Student: The target is a GerMN domain-containing protein from Micromonosporaceae, with this sequence: MRRVLPLVPLLLLAGCGIPLDDAPREPDNPRPYRSGTAPAPGVGSAVERLCLVKDDRIVRVQRRLPTTRTAPEQLADLFGGPNAAEQADGYTSALTGGLPAPRLTMDGAAAVVEIGDWTAHGARSDQVLAFGQIVCTLTTRPEVGTVEFTSGGEPISVPRADLSLSDRPLTIVDYDELIT

The starting minibinder is: SVLRRIREFIQHYREIRNWFRETDEADQQQPVSTEEERRQRERRRQRRIRLVQRQLRKLRQEFIQFLREVQ

Predicted starting complex, target first:
């Protein structure tokens, strides 16, 4: 009896305010790895991996650079957004202009990312994609096992890909369904 | 237990709803002054709607599967 009653309100609420039939369609294109075939604005042998947004999905891209980027430099490059070639290919970022690159501190294999007060900087981006881009990007590094977020030095809860809140260190698994 | 699973579904639904409400309200309360800013706000809102729709569909499918397993 009680199992039936909670189910009926849940289903009705899901249908009332947000259409369930209209899911964004992800393109079914096989995604070629972009290395060295398009315009090569980044000349060099060092490789940097960033996670950008395309069609509401987090997608790994690669840049060739003259020198290897540190984790803080990689994070700063992420916050700078897609370059011209990436923009032409439809890449965007939920880490919109006006957000300063966060401070990054390593605690063992945990990357601790201090975001400050994103509301004070007009963080109007979709938070789940923003956190997913950071986690995806930093976990491309072999020295990074987990990512944690702080605001004013205090740990915060952040949304996972399934829009549940996490109060634990994050890994790429927490965003896997958004990553292609 | 069955009761624990039902509580988890309800909690996850509430987290989806709360995330949408809080994010949408915060974004709509920020001032915009240019047409480009208005378009960017609308694009962000449509993205939020698509993400919520996907998660609600997934949650509904998981719940239906759960009901099949307990019958």
């Amino acid at each position: 009896m009680r199992r039936v009653l909670p189910l009926v309100p849940l289903l009705l609420l899901a249908g009332c305010g947000i259409p369930l039939d209209d899911a964004p369609r992800e393109p079914d294109n096989p995604r070629p790895y972009r290395s060295g075939t398009a315009p090569a604005p980044g000349v060099g042998s060092a490789v940097e991996r960033l996670c950008l947004v395309k069609d509401d999905r987090i997608v790994r891209v690669q840049r060739r650079l003259p020198t290897t980027r540190t984790a803080p430099e990689q994070l700063a490059d992420l916050f700078g957004g897609p370059n011209a070639a990436e923009q032409a290919d439809g890449y965007t970022s939920a880490l919109t202009g006006g957000l300063p690159a966060p401070r990054l501190t390593m605690d063992g294999a945990a990357a601790v990312v201090e975001i400050g007060d994103w509301t004070a900087h007009g963080a109007r981006s979709d938070q789940v994609l923003a956190f997913g881009q950071i986690v995806c990007t930093l976990t491309t590094r072999p020295e990074v096992g987990t990512v944690e977020f702080t605001s004013g030095g205090e740990p915060i809860s952040v949304p996972r890909a399934d829009l549940s809140l996490s109060d634990r260190p994050l890994t790429i698994v927490d965003y896997d369904e958004l990553i292609t | 237990s069955v009761l624990r699973r039902i509580r988890e579904f309800i909690q996850h639904y509430r987290e989806i709803r709360n995330w949408f409400r809080e994010t949408d309200e915060a974004d709509q309360q920020q001032p915009v002054s240019t047409e480009e800013e208005r378009r960017q706000r609308e694009r962000r809102r449509q993205r939020r709607i698509r993400l919520v729709q996907r998660q609600l569909r997934k949650l509904r499918q998981e719940f239906i599967q759960f009901l099949r397993e307990v019958q």

Tutor: All structures and effects here are predicted, and none rests on a binding measurement.

Student: The first variant is R47N+Q55N. Binder Arg47 touches target Leu129, while Gln55 lies against target Asp162 and Leu163 and hydrogen-bonds to Glu177 and the Ala161 backbone. What happens?

Tutor: It ranks lower. The binder repositions, with Asn47 meeting target Asp56. Asn55 keeps Asp162 and Leu163 but loses both hydrogen bonds. Shorter reach may contribute, though either mutation could be responsible.

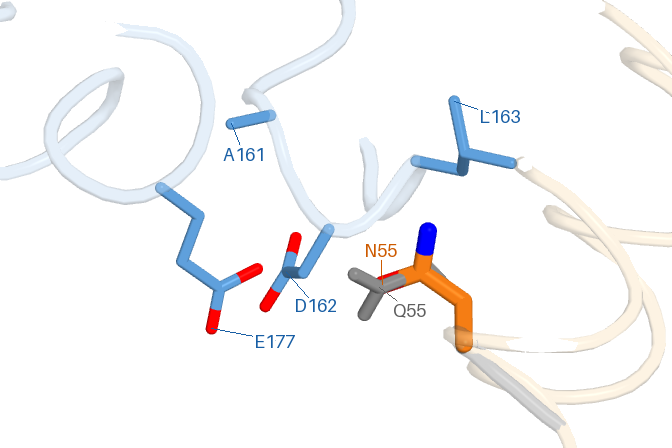
Q55N near target Ala161, Asp162, Leu163 and Glu177, with the old binder overlaid on the new pose, the old side chain gray, the new one orange and target residues blue. Throughout, dashed lines are the polar contacts of just the one model drawn; the text follows the consensus of the predictions, so the two can differ.

Student: What about W19V+K58N? Trp19 rests against target Val128, Pro159 and Leu163, and Lys58 forms a salt bridge with target Glu177.

Tutor: The calculation disfavors it and finds no reliable placement for the binder. Valine probably covers too little of that hydrophobic patch, and asparagine lacks the charge for a salt bridge.

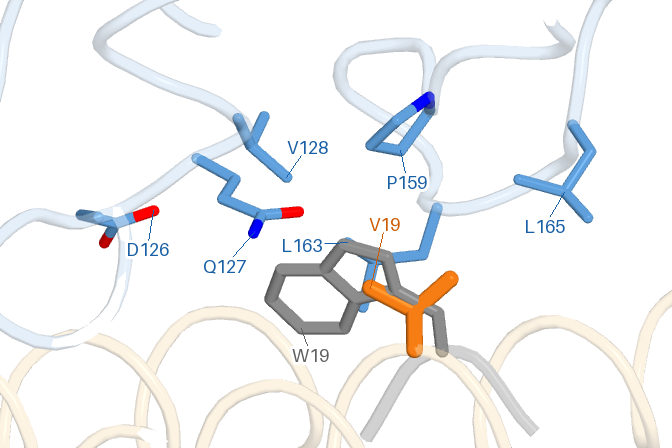
W19V with target Asp126, Gln127, Val128, Pro159, Leu163 and Leu165.

Student: And I6W+H12N? Ile6 has no consistent partner. His12 touches target Asp162 and Ser164 and hydrogen-bonds to the Asp162 backbone.

Tutor: That is predicted to be very damaging, and the binding mode becomes uncertain. Asparagine may not reproduce the ring's fit, or the bulky tryptophan may disturb the binder's first helix.

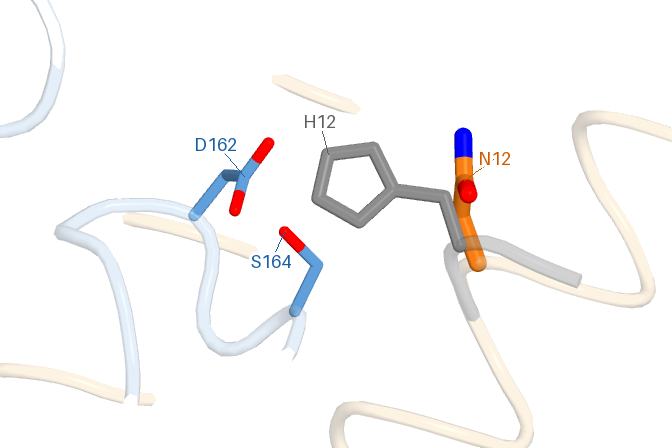
H12N beside target Asp162 and Ser164.

Student: How does I6P+Q55H+L56I fare? Besides Ile6 and hydrogen-bonding Gln55, it changes Leu56, which touches target Leu20.

Tutor: It ranks far lower, with no dependable docking. Proline tends to break helices, and histidine may not suit glutamine's partners, but their effects cannot be separated.

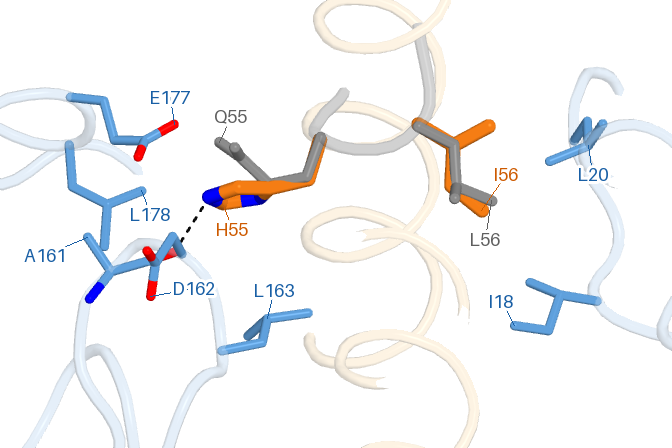
Q55H+L56I with target Ile18, Leu20, Ala161, Asp162, Leu163, Glu177 and Leu178.

Student: Next is I6V+E15M. Ile6 makes no lasting contact, and Glu15 lies against target Ser164.

Tutor: It is predicted to destabilize the complex, leaving the arrangement unresolved. Methionine may suit that polar neighbor less well, and valine is a weaker helix former.

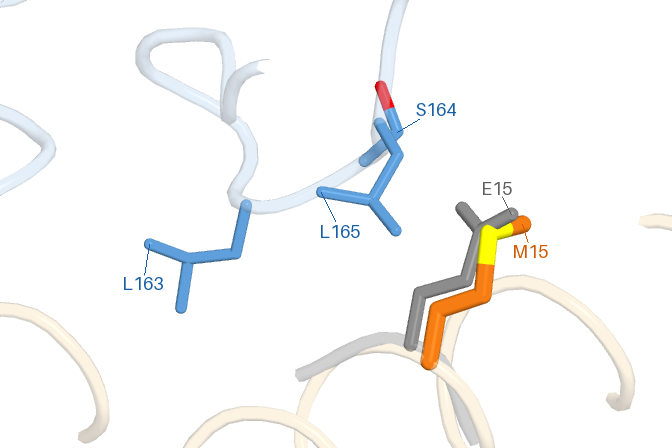
E15M near target Leu163, Ser164 and Leu165.

Student: What of D27F+Q30A+R50K? Asp27 has no regular partner, Gln30 in the binder's loop touches target Gly122, and Arg50 touches target Pro24 and pairs with Asp56.

Tutor: This is disfavored, and the binder finds no clear position. Lysine preserves the charge, so the cause might be arginine's lost geometry, the trimmed loop residue or an exposed phenylalanine.

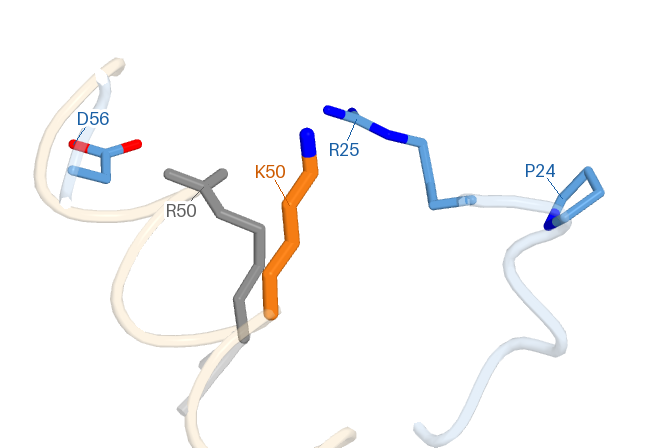
R50K with target Pro24, Arg25 and Asp56.

Student: Consider R47K+Q55Y, replacing the arginine at target Leu129 and the glutamine bonded to target Ala161 and Glu177.

Tutor: The calculation strongly disfavors it and offers no trustworthy contacts. Tyrosine may be too large for glutamine's site, although Lys47 could share the blame.

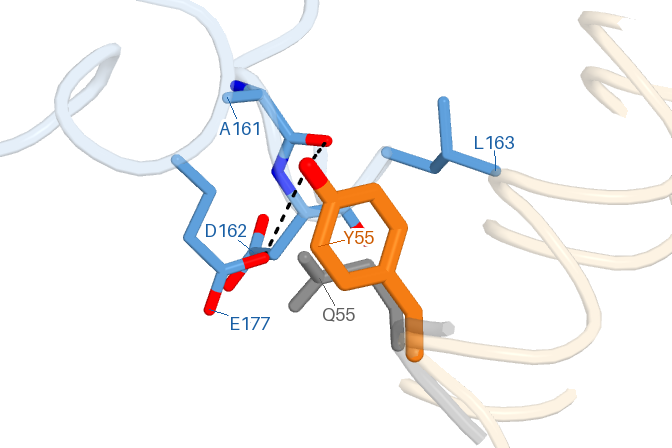
Q55Y among target Ala161, Asp162, Leu163 and Glu177.

Student: And E15K+R50Q? Glu15 meets target Ser164, and Arg50 meets target Pro24 and Asp56.

Tutor: It ranks much lower, without a settled binding mode. Glutamine cannot form the salt bridge to Asp56, a plausible cost, but the charge reversal at 15 may matter too.

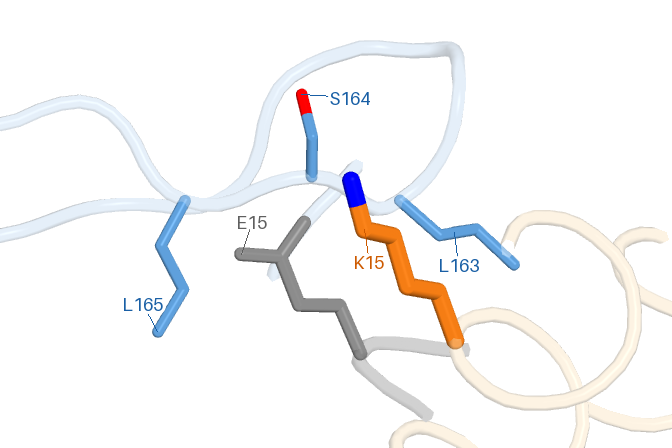
E15K alongside target Leu163, Ser164 and Leu165.

Student: What about D27E+Q55N? Asp27 lacks a stable contact, and Gln55 again starts with its bonds to target Ala161 and Glu177.

Tutor: It is predicted to be tolerated, ranking about level, so the starting design remains the incumbent. Asn55 loses Glu177 but keeps the Ala161 bond and the contacts with Asp162 and Leu163. Glu27 grazes target Arg124, and binder Leu51 gains target Leu163. A smaller amide can apparently serve here, which casts suspicion on R47N in the first variant.

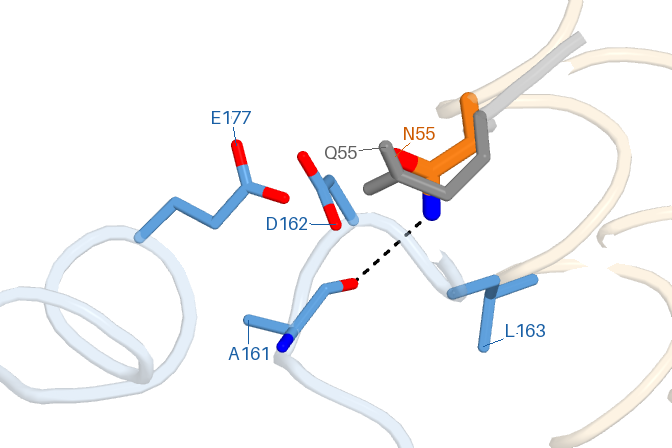
Q55N with target Ala161, Asp162, Leu163 and Glu177.

Student: How about R47E+Q55V, at the same arginine by target Leu129 and the same hydrogen-bonding glutamine?

Tutor: It is predicted to be severely damaging, with no credible placement. Valine's side chain cannot hydrogen-bond, and glutamate may be repelled by target Asp56.

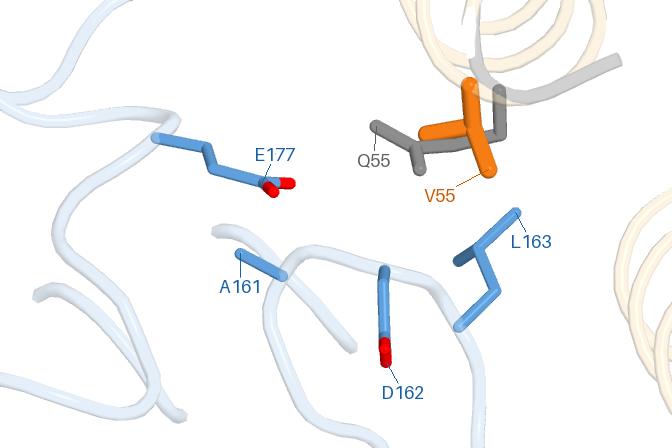
Q55V facing target Ala161, Asp162, Leu163 and Glu177.

Student: Next comes I49V+R54E+L56R. Ile49 brushes target Ile18, Arg54 sits near the like-charged target Arg57, and Leu56 touches target Leu20.

Tutor: The ranking is essentially unchanged, and the incumbent stays. The binder moves, and none of the new residues holds a contact. Binder Glu15 gains target Leu165, including a backbone hydrogen bond, and Leu51 gains target Leu163. The Ile18 and Leu20 contacts look dispensable, or their loss is offset.

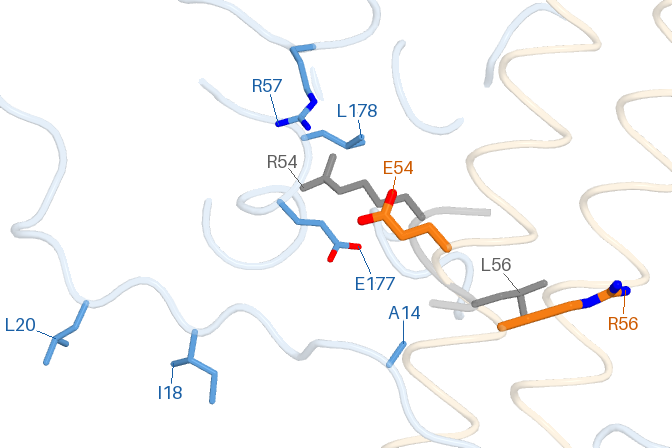
R54E+L56R with target Ala14, Ile18, Leu20, Arg57, Glu177 and Leu178.

Student: And F20Y+D24E+Q61R? None of those binder residues consistently touches the target.

Tutor: It is favored by the calculation and becomes the incumbent. The new residues make no lasting contacts either, though binder Glu15 now touches target Leu165 and bonds to its backbone. The contacts don't explain how the mutations help, but glutamate's greater helix propensity over aspartate is one possibility.

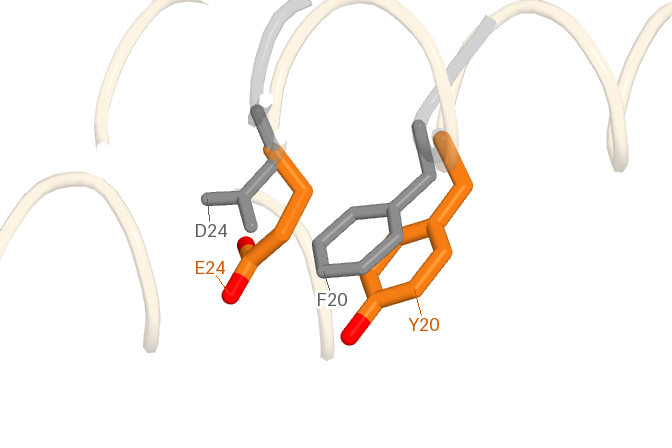
F20Y+D24E, with no target residue close enough to be drawn.

Student: On that background, what does T23S+V52F do? Thr23 skims target Arg124, and Val52 now lightly touches target Leu163.

Tutor: It is predicted to be advantageous, and both mutations carry forward. Ser23 grazes target Arg124 and Ser125, while Phe52 still only skims Leu163. The binder resettles, bringing its Ala26 against Ser125 and its Leu51 against Leu163. A smaller residue at 23 may permit a closer approach, though Phe52 could contribute.

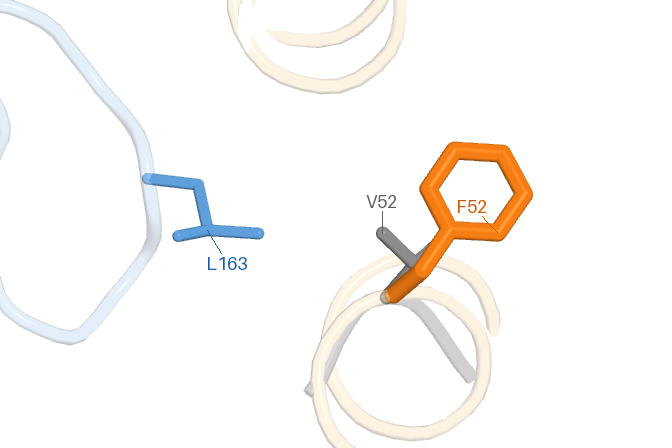
V52F near target Leu163.

Student: What about R47K+R50S+F52I? In the incumbent, Arg47 touches target Leu129 and forms salt bridges with Asp56 and Asp126. Arg50 also pairs with Asp56, and Phe52 brushes target Leu163.

Tutor: It ranks lower. Lys47 retains only Asp56, Ser50 has no partner, and Ile52 still brushes Leu163. As the binder shifts, its Arg48 gains target Ser125, but its Ala26 and Asp27 lose that serine, and its Arg44 loses Asp126. The likely cost is thinner charge pairing, since arginine's broad tip spans carboxylates more readily than lysine's.

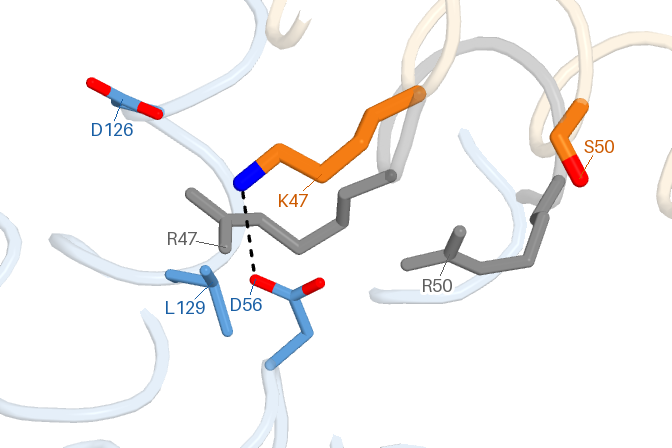
R47K+R50S with target Asp56, Asp126 and Leu129.

Student: And I16M+S23W? Ile16 lies against target Leu163, and Ser23 lightly meets target Arg124 and Ser125.

Tutor: It is predicted to destabilize the complex greatly. Met16 keeps Leu163, while Trp23 touches target Ala123 and Gln127, hydrogen-bonding to the latter. The binder is displaced: its Tyr13, Arg47 and Phe63 gain contacts with target Leu11, Asp126 and Val8, respectively. Its Glu15 loses target Leu165, and its Ala26 loses Arg124 and Ser125. Tryptophan's bulk probably pries the helix away, despite the added contacts.

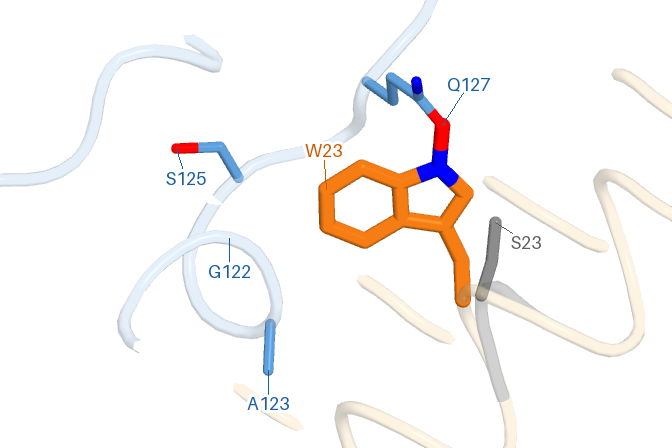
S23W near target Gly122, Ala123, Ser125 and Gln127, with the old binder overlaid on the new pose.

Student: How does I16M+R54V compare? Ile16 touches target Leu163, and Arg54 is close to target Arg57.

Tutor: It ranks higher and replaces the incumbent. Met16 stays against Leu163, Val54 has no persistent contact, and binder Glu15 loses target Ser164. Removing the repulsion may help, but R54E also removed it without a net gain in its variant, so Met16 may contribute. This result also points to Trp23 as the previous variant's problem.

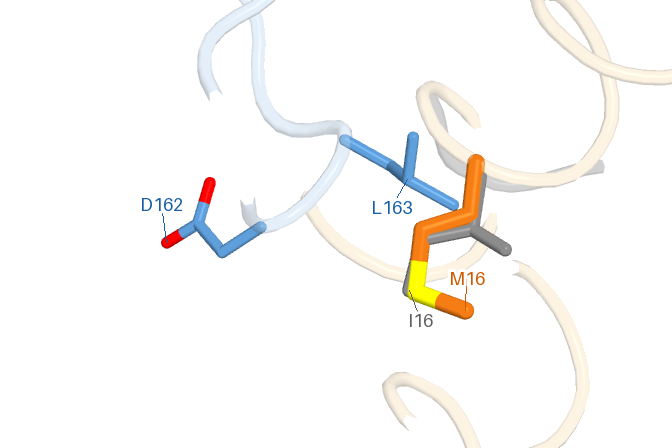
I16M beside target Asp162 and Leu163.

Student: Which design is best overall?

Tutor: The one carrying I16M+F20Y+T23S+D24E+V52F+R54V+Q61R, which ranks far above the start and has a confidently predicted interface: SVLRRIREFIQHYREMRNWYRESEEADQQQPVSTEEERRQRERRRQRRIRLFQVQLRKLRREFIQFLREVQ

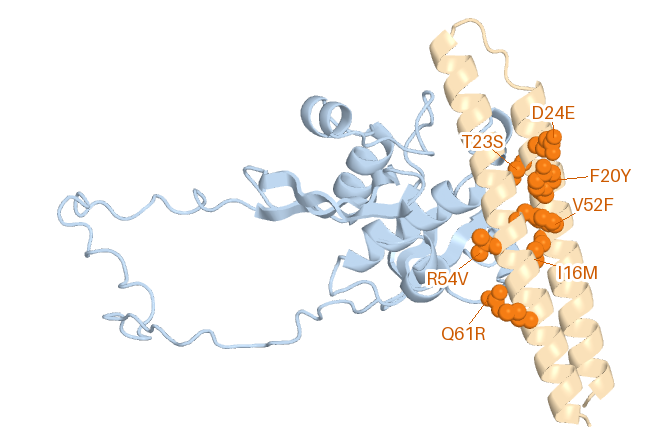
The whole final complex, with the target pale blue, the binder pale orange and side chains that differ from the start as orange spheres.

Student: What does this target want from a binder?

Tutor: The predictions favor hydrophobic cover for target Leu163, supplied by binder Met16, Trp19 and Leu51, with the large tryptophan also reaching Val128 and Pro159. Around it they favor polar side chains: His12 bonding to the backbone of target Asp162, Glu15 to that of Leu165, and an amide at 55, where glutamine reaches Glu177.

They also favor positive charge facing the target's acids. Binder Arg43, Arg47 and Arg50 pair with Asp56, Arg47 also with Asp126, and Lys58 with Glu177. Near target Ser125, small residues at binder positions 23 and 26 seem to allow a close fit, while Gln30 and Arg48 supply hydrogen bonds.

The predictions argue against bulk at 23, aromatic or nonpolar residues at 55, shrinking Trp19, replacing His12, Glu15, Arg47 or Arg50, and proline within a helix. Positive charge near target Arg57 seems unnecessary. Because every variant combines mutations, each preference remains an inference.